# Side-chain replacements in a nanobody against GvpL/GvpF

The target is the gas vesicle protein GvpL/GvpF from Halobacteriales, possibly just one domain of it. The site combines helical surfaces, rich in charged residues and alanines, with loops containing proline and glycine.

Target sequence: MKLHVAGTTYTGAVVDLRTRNVDGRTIAASIRGQQSVPVVSCPGPPSVYAYAGHVHPSMGLRTRTALAAAARSRGYETPQDNAITECHAQLAELECSPPELPDPIDPVPESTIDGLQEAVATHRGRLTARQAVGADDGAVQAALRDAATELSERETRQAAARETRELRRERARAYRDTLEEQRRLTDELANLRRSARATLVDRCADTFARAIEAVPGPVPDDPFDADPVTAALAVLRVAKTPAPVVLETDRFRTPAAASDCLDAPVVRC

Starting nanobody: EVQLVESGGGLVQTGDSLRLSCAASGSYFYDYYMAWFRQAPGKQRELVARVLGVSNIKYADFAKVRFTISRDTAKQTVYLQMSSLRPEDTAVYYCAVLDEEATYWGQGTQVTVSS

Co-folded model of the target and the binder:
Amino acid sequence: MKLHVAGTTYTGAVVDLRTRNVDGRTIAASIRGQQSVPVVSCPGPPSVYAYAGHVHPSMGLRTRTALAAAARSRGYETPQDNAITECHAQLAELECSPPELPDPIDPVPESTIDGLQEAVATHRGRLTARQAVGADDGAVQAALRDAATELSERETRQAAARETRELRRERARAYRDTLEEQRRLTDELANLRRSARATLVDRCADTFARAIEAVPGPVPDDPFDADPVTAALAVLRVAKTPAPVVLETDRFRTPAAASDCLDAPVVRC
Amino acid sequence: EVQLVESGGGLVQTGDSLRLSCAASGSYFYDYYMAWFRQAPGKQRELVARVLGVSNIKYADFAKVRFTISRDTAKQTVYLQMSSLRPEDTAVYYCAVLDEEATYWGQGTQVTVSS
Repeated sequence: MKLHVAGTTYTGAVVDLRTRNVDGRTIAASIRGQQSVPVVSCPGPPSVYAYAGHVHPSMGLRTRTALAAAARSRGYETPQDNAITECHAQLAELECSPPELPDPIDPVPESTIDGLQEAVATHRGRLTARQAVGADDGAVQAALRDAATELSERETRQAAARETRELRRERARAYRDTLEEQRRLTDELANLRRSARATLVDRCADTFARAIEAVPGPVPDDPFDADPVTAALAVLRVAKTPAPVVLETDRFRTPAAASDCLDAPVVRC
Repeated sequence: EVQLVESGGGLVQTGDSLRLSCAASGSYFYDYYMAWFRQAPGKQRELVARVLGVSNIKYADFAKVRFTISRDTAKQTVYLQMSSLRPEDTAVYYCAVLDEEATYWGQGTQVTVSS
């Protein structure tokens, strides 16, 4: 590794910063690419570093999750991996925004349509009566045209109102169905992730148990009951560790002993 | 947390090659899945290829012969080498990173293959 801190450049597999009053959290964040300062030149870390890349006395650890990440750093895969990818693709395609709805159209009252239909029928009857006796029908023809035109305009608006209402209901139903599918896929994804984690943990359980015995600290009857610091050190021993691990613990006699135990570059803070 | 930037798309002719790149930044780890997806107009987004680490690779059936996914962990970059391009390969190509908690998507890069 190459590390630049407070104007000093450190190189090598082991860097001891205990005399420099440096926050190990900031160094770990730079190793993970979350910060540009302090400058650290090292290989990219695997995801297990999100859990155990900074070991300190007050840490917590989701041990099974961290061990699964350690397995991933070694290139292990699970039967669920393809299904996980497919769930993500399907979730990405769901349109979960509320739908764009056309503005509602006020319907024409049925009594208005009925009244216009009656007016048209009345004018037709009057027109027929005048034609039968040869009377002038110019005013009645004009009244019929006006009534028929208004009826046509009102019927067109009523049809548009019905079509718009139907479209609004269809879009609202489709949105609800999309939200239900999003929930189903989210639940399926959570189940697949739990199963994948269990598979990875089972693959590494024996190696992890041996690592618990090999790292400095208390050895519980059940390896998964180990304290967070012991568990983190054991997880790191299982993992592929090409990037530096930041240690704020007295568990090792020397930073060099830590590097040998973990097979990792070490920054001691 | 992870930011993705795709590049390398464009207009090409049938039979041409293109190389797409996706640069990752932020809380990126080399043991995440990285994947290429594509979405043609009016179609659903579909997997093209994915990689876990450097060597665990899967391709969609349409991509197996003509496309190659690769990863440069030092540059935090994934590539899609596309050969013998056809008009049906016209789509927006998306890079994705899958961690344990979430999926991160790039903005996409347009690939257009003319006859």

Numbering is sequential along each chain, not an antibody scheme. All structures here are modeled, so every binding effect is a prediction. Each round modifies the template, meaning the best design so far.

## Round 1: p.Tyr30Arg/p.Arg50Thr

Binder Tyr30, in the first binding loop (CDR1), rests against target Gly44, Pro45 and Pro46. Binder Arg50, in CDR2, hydrogen-bonds to target Asn82. This variant is predicted to bind far more weakly than the template, and no reliable pose emerges. Trading a ring for a charge beside prolines may be costly, as may shortening Arg50.

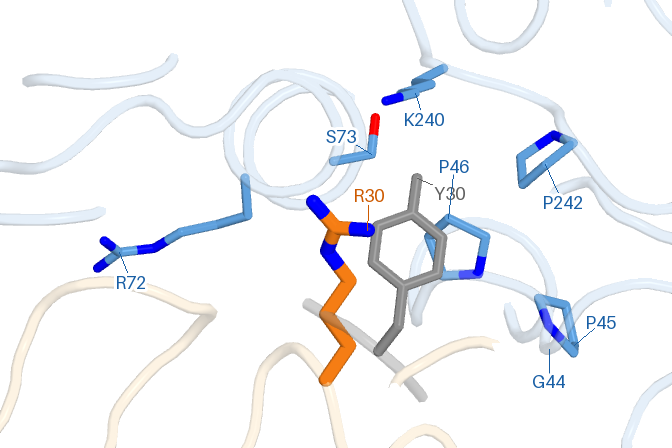
The p.Tyr30Arg replacement near target Gly44, Pro45 and Pro46, with the old side chain gray, the new one orange and the target blue. Dashes in these pictures mark polar contacts in a single prediction; the discussion ignores those that don't recur across predictions.

## Round 2: p.Tyr28Glu/p.Tyr33Lys

In CDR1, Tyr28 grazes target Arg32, while Tyr33 packs against and hydrogen-bonds to target Asp81. The model estimates that the pair diminishes binding. Glu28 stays peripheral, and Lys33 only brushes Asp81 despite their opposite charges. The lost Tyr33 contact is a plausible cause.

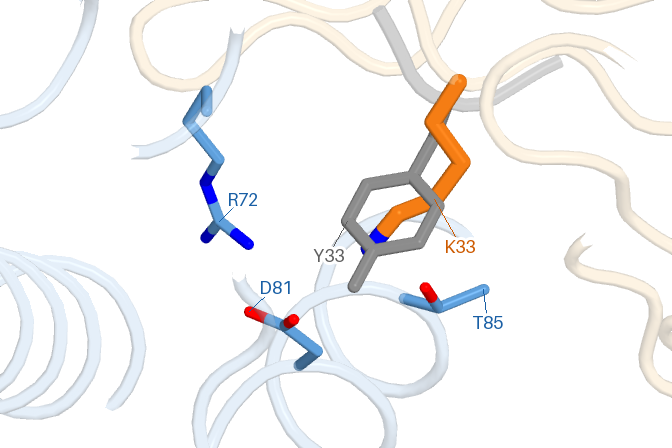
The p.Tyr33Lys replacement with target Arg72, Asp81 and Thr85.

## Round 3: p.Gly26Asp/p.Phe29Thr/p.Tyr30Met/p.Tyr33Arg

Binder Phe29 lies against target Arg32, Pro45, Pro46, Ser47 and Ala50. Tyr30 and Tyr33 meet the target's prolines and Asp81, while Gly26 is marginal. With these replacements, the target should find the nanobody a much looser partner. The model cannot place it confidently, perhaps because three contacting rings disappear together.

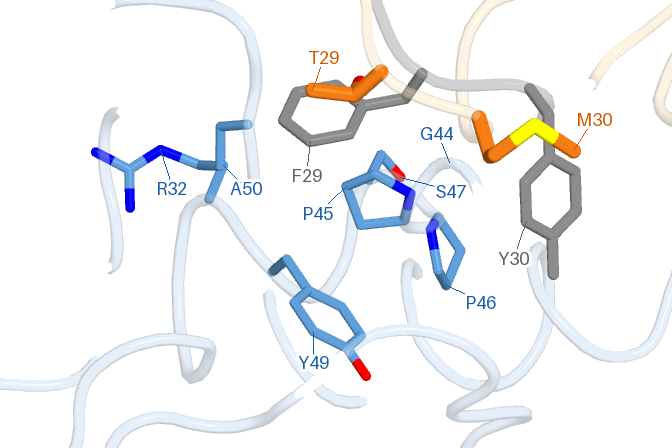
The p.Tyr30Met/p.Phe29Thr replacements, laid onto the template's pose, near target Arg32, Pro45 and Pro46.

## Round 4: p.Gly26Trp/p.Tyr30Arg/p.Leu52Asn/p.Ala102Leu

Binder Gly26, Leu52 (CDR2) and Ala102 (CDR3) skim the target near Gln34, Arg72 and Arg193, respectively, whereas Tyr30 sits on its prolines. The model suggests that this set severely hinders recognition. No dependable pose results. Suspicion falls on Arg30 again, although it is not tested alone.

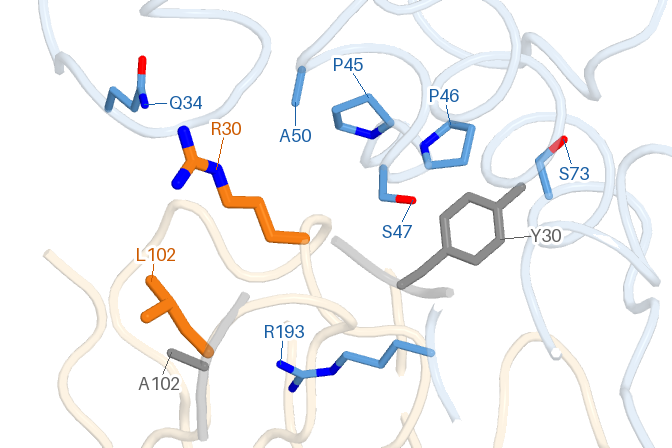
The p.Tyr30Arg/p.Ala102Leu replacements, laid onto the template's pose, with target Pro45, Pro46 and Arg193.

## Round 5: p.Leu98Phe

Leu98, in CDR3, packs against target Thr85 and His88. The sequence containing p.Leu98Phe is predicted to bind about as tightly, and the template stays. Phe98 keeps the His88 contact, while binder Arg50 picks up Thr85. Either large hydrophobic side chain seems acceptable here.

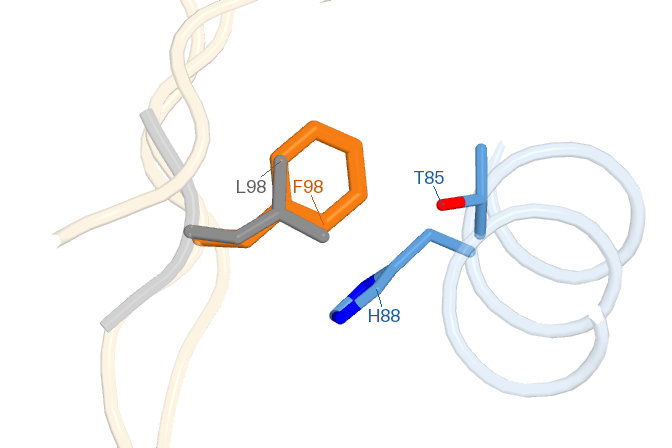
The p.Leu98Phe replacement with target Thr85 and His88.

## Round 6: p.Tyr28Glu/p.Phe29Gln/p.Tyr30Phe/p.Arg50Thr

Binder Tyr28 is at the rim, Phe29 and Tyr30 cover the target's proline loop, and Arg50 reaches target Asn82. The variant should bind far less tightly than the template. With no trustworthy pose, the chemistry points to losing the Phe29 ring or the reach of Arg50, since Phe30 preserves a ring.

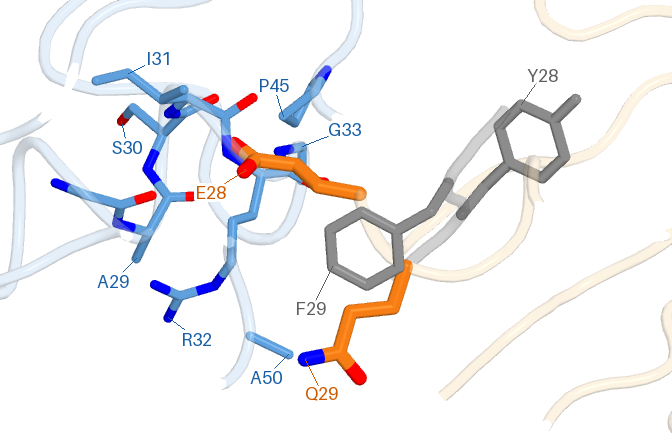
The p.Phe29Gln/p.Tyr28Glu replacements, laid onto the template's pose, near target Arg32, Pro45 and Ala50.

## Round 7: p.Phe29Tyr

Binder Phe29 spans target Arg32, Pro45, Pro46, Ser47 and Ala50. On evaluation, p.Phe29Tyr is predicted to bind more strongly, and it becomes the template. Tyr29 touches the same residues, so the contacts do not explain the gain. Its hydroxyl may suit this partly polar patch.

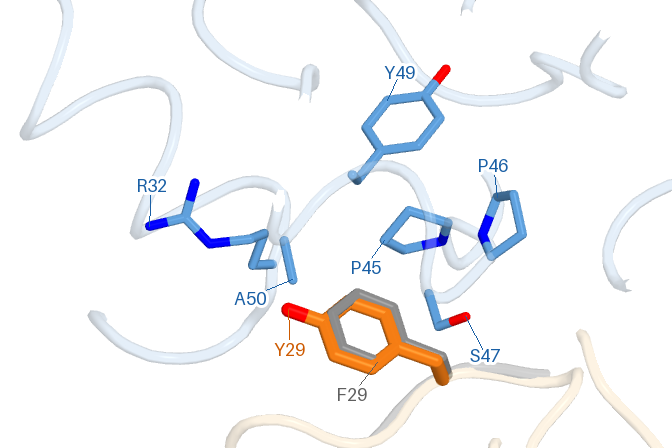
The p.Phe29Tyr replacement with target Arg32, Pro45, Pro46, Ser47 and Ala50.

## Round 8: p.Tyr29Pro/p.Tyr30Arg/p.Tyr33Glu/p.Asn56His

Binder Tyr29 and Tyr30 cover the target's prolines, with Tyr30 now hydrogen-bonding to the backbone of target Ser73. Tyr33 and Asn56 (CDR2) bond to target Asp81 and Glu77, respectively. The model estimates that these replacements greatly diminish binding. No convincing pose forms. Proline could distort CDR1, and Glu33 could repel Asp81.

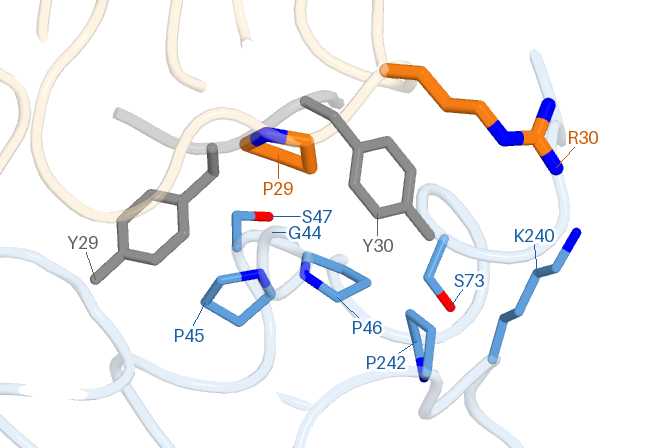
The p.Tyr30Arg/p.Tyr29Pro replacements with target Pro45, Pro46, Ser47 and Ser73.

## Round 9: p.Asp99Asn/p.Glu100Asp

Both CDR3 residues hydrogen-bond through their backbones to target Arg193. With this pair built in, the target should find an essentially unchanged partner, so the template stays. Both bonds survive, as befits backbone contacts. Asp100 adds a salt bridge to target Arg72, possibly offset by binder Tyr30 losing its bond to Ser73.

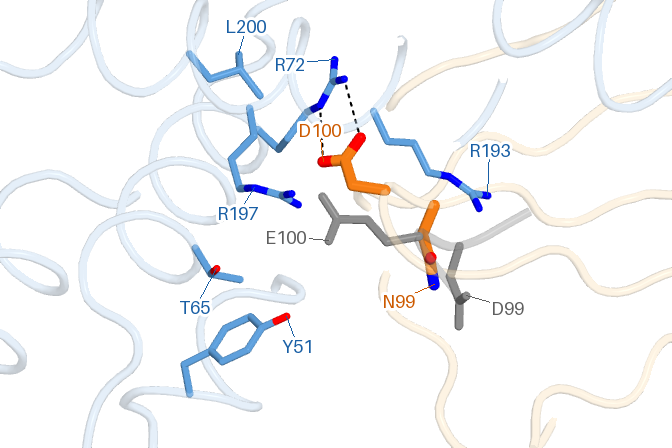
The p.Glu100Asp/p.Asp99Asn replacements with target Arg72 and Arg193.

## Round 10: p.Tyr30Phe/p.Tyr33His/p.Leu52Phe/p.Thr103Ser

Binder Tyr30 meets the target's prolines and Ser73, and Tyr33 bonds to target Asp81. Leu52 skims target Arg72 and Asp81, while Thr103 (CDR3) bonds to target His88. The model suggests that the set enhances recognition, and it becomes the template.

Phe30 forms a backbone-to-backbone hydrogen bond with target Pro45 and extends its packing to Lys240 and Pro242. Phe52 lies against target Arg72, Gly75, Tyr76 and Glu77. His33 makes only light contact, and Ser103 rests on His88. Broader aromatic packing is a likely reason, though no replacement is isolated.

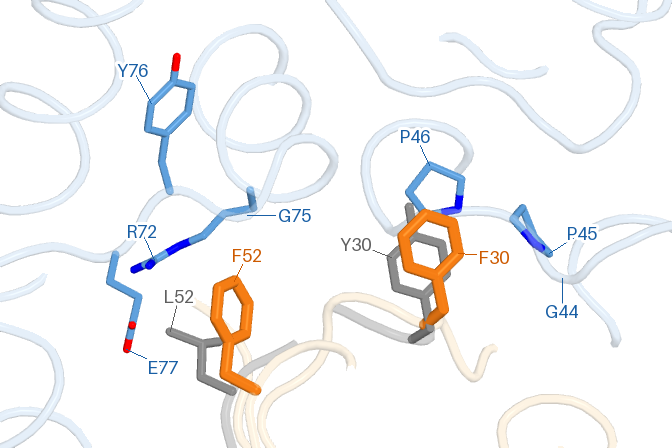
The p.Tyr30Phe/p.Leu52Phe replacements with target Pro45, Pro46, Arg72, Gly75, Tyr76 and Glu77.

## Round 11: p.Gly26Ser/p.Ser27His/p.Asp31Tyr/p.Tyr32Asn

In CDR1, Asp31 hydrogen-bonds to target Ser47 and the backbones of Ser47 and Ser73. Ser27 bonds to target Gln34, while Gly26 and Tyr32 make glancing contact. This sequence is predicted to bind much more loosely. Tyr31 finds no stable partner, the other new residues at most graze the target, and binder Tyr29 leaves the prolines. A bulky ring probably cannot reproduce the aspartate's bonds.

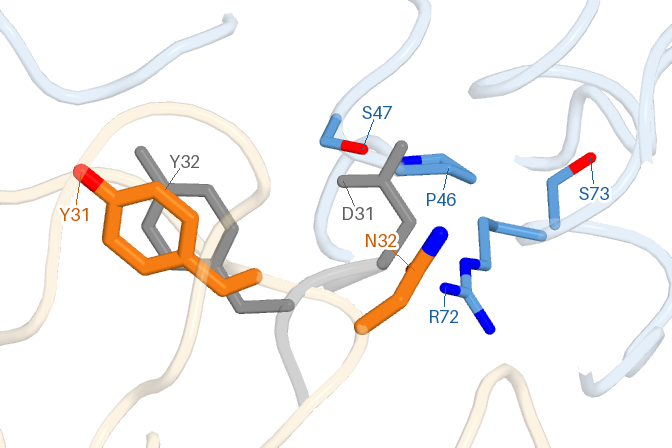
The p.Asp31Tyr/p.Tyr32Asn replacements near target Pro46, Ser47 and Ser73, with the template laid onto the variant's pose.

## Round 12: p.Tyr28Pro/p.Tyr29His

Binder Tyr28 brushes target Arg32 and Pro45, while Tyr29 covers both, along with Pro46, Ser47 and Ala50. The variant should bind less tightly than the template. Pro28 makes no lasting contact, His29 packs only against Pro46 and Ser47, and neighboring hydrogen bonds disappear. The smaller ring, a proline-constrained backbone, or both may be responsible.

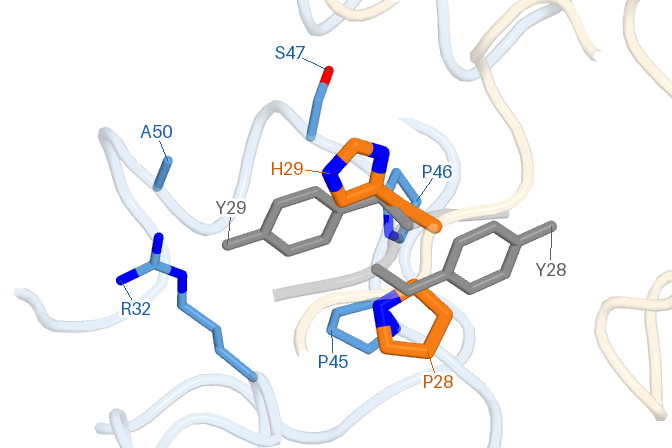
The p.Tyr29His/p.Tyr28Pro replacements with target Arg32, Pro45, Pro46, Ser47 and Ala50.

## Round 13: p.Tyr28Ile/p.Asp31Glu/p.Leu98Val/p.Asp99Glu

Binder Asp31 links target Ser47 and Ser73, Leu98 packs against target Thr85 and His88, and Tyr28 and Asp99 are peripheral. Predicted binding is far weaker than the template's. Glu31 holds Ser47 but loses Ser73, Val98 loses Thr85, and Ile28 and Glu99 touch little or nothing. Binder Phe30 also loses its bond to Pro45, so the longer acid may displace CDR1.

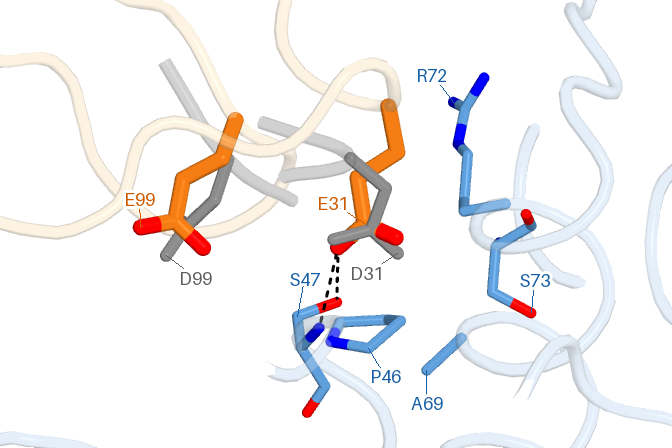
The p.Asp31Glu/p.Asp99Glu replacements with target Pro46, Ser47, Arg72 and Ser73.

## Round 14: p.Phe30Ile/p.Arg50Ser/p.Phe52Glu/p.Asn56Met

Binder Phe30 and Phe52 pack against the target's proline loop and its Arg72 to Glu77 stretch, respectively. Arg50 bonds to target Asp81, Asn82 and Thr85, and Asn56 to target Glu77. The model estimates that the set sharply diminishes binding.

Ile30 retains the prolines but not Lys240 or Pro242. Ser50 merely grazes Thr85, Glu52 trades its packing for a bond to Thr85, and Met56 touches Glu77 without bonding. These losses probably add up.

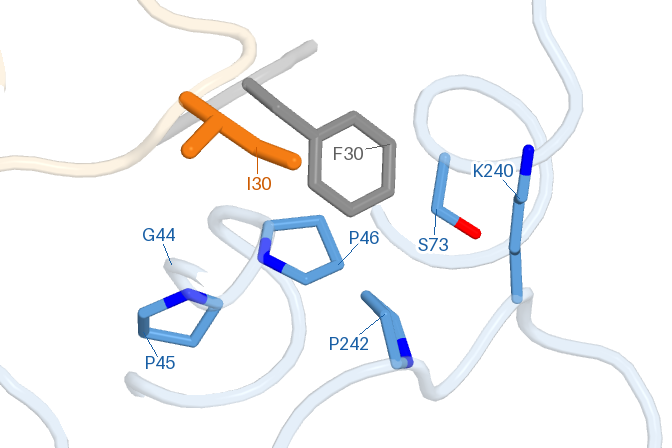
The p.Phe30Ile replacement with target Pro45, Pro46, Lys240 and Pro242.

## Round 15: p.Tyr32Asp/p.Lys58Tyr

Binder Tyr32 lightly touches target Ser47, and Lys58 (CDR2) skims target Asn82. With this pair, the target should find the nanobody a tighter partner, and the variant becomes the template. Asp32 remains marginal, while Tyr58 packs against Asn82 and binder His33 now bonds to target Thr85. A flat ring may suit the Asn82 amide, although either replacement could drive the gain.

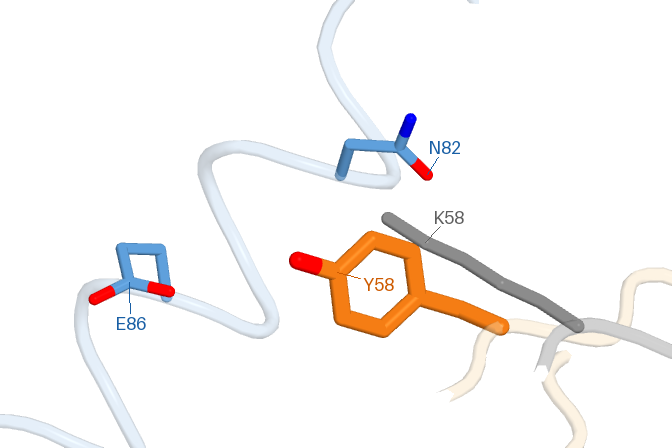
The p.Lys58Tyr replacement with target Asn82 and Glu86.

## Round 16: p.Ser27Val/p.Tyr29His/p.His33Gly/p.Tyr58Leu

Binder Tyr29 covers the target's proline loop, His33 bonds to target Thr85, Tyr58 rests on target Asn82, and Ser27 is marginal. The model suggests that these replacements severely hinder recognition. It finds no reliable pose, plausibly because one contacting ring shrinks and two vanish.

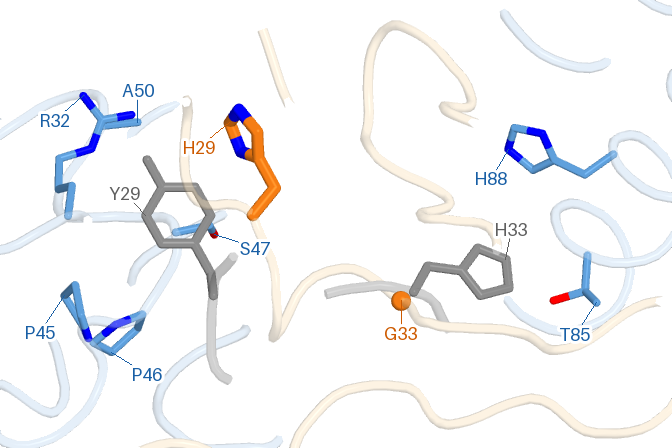
The p.Tyr29His/p.His33Gly replacements with target Pro45, Pro46, Ser47 and Thr85.

## Round 17: p.Tyr28Phe/p.Asp31Pro/p.Leu98Phe/p.Asp99Asn

Binder Asp31 bonds to target Ser47 and Ser73, Leu98 contacts target His88 and Arg193, and Tyr28 and Asp99 are peripheral. This sequence is predicted to bind much more loosely. Phe28 stays peripheral, Phe98 keeps His88, and the Asn99 backbone bonds to Arg193, but Pro31 makes no steady contact. Proline lacks aspartate's bonding groups and is the main suspect, since Phe98 and Asn99 appear tolerated in earlier rounds.

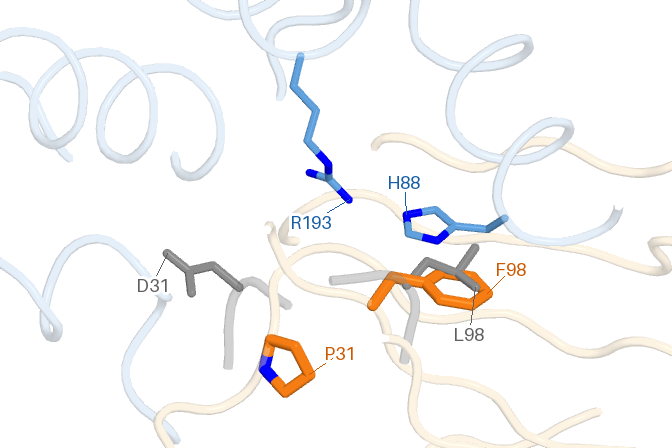
The p.Asp31Pro/p.Leu98Phe replacements with target His88 and Arg193, with the template laid onto the variant's pose.

## What the target wants

The best design is the round 15 template, carrying p.Phe29Tyr/p.Tyr30Phe/p.Tyr32Asp/p.Tyr33His/p.Leu52Phe/p.Lys58Tyr/p.Thr103Ser. It is predicted to bind far better than the starting nanobody, with a confidently modeled interface.

Final sequence: EVQLVESGGGLVQTGDSLRLSCAASGSYYFDDHMAWFRQAPGKQRELVARVFGVSNIYYADFAKVRFTISRDTAKQTVYLQMSSLRPEDTAVYYCAVLDEEASYWGQGTQVTVSS

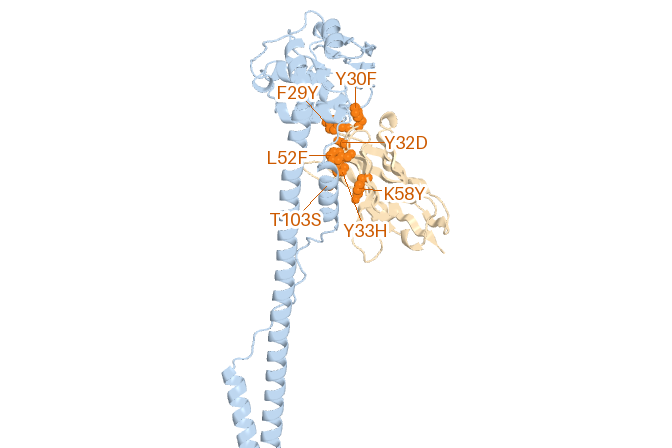
The final complex, with the target pale blue, the binder pale orange and side chains differing from the start as orange spheres.

In CDR1, the predictions favor Tyr29 and Phe30 against the target's Pro45 and Pro46, followed by the short, acidic Asp31 bonding to target Ser47 and Ser73. Along the target helix bearing Asp81, Asn82 and Thr85, they favor the binder's long, hydrogen-bonding Arg50 and the rings of His33, Phe52 and Tyr58, with polar Asn56 nearby. Binder position 98 accepts leucine or phenylalanine against target His88. Framework residues Phe37, Gln44, Arg45, Leu47 and Trp105 cover the target from Thr85 to Glu93, but their alternatives are untested.

The predictions disfavor removing the six-membered rings at binder positions 29 and 30, replacing Asp31, shortening Arg50, placing lysine, arginine or glutamate at 33, and putting proline into CDR1. These cautions all rest on combined replacements, so they are inferences about individual positions.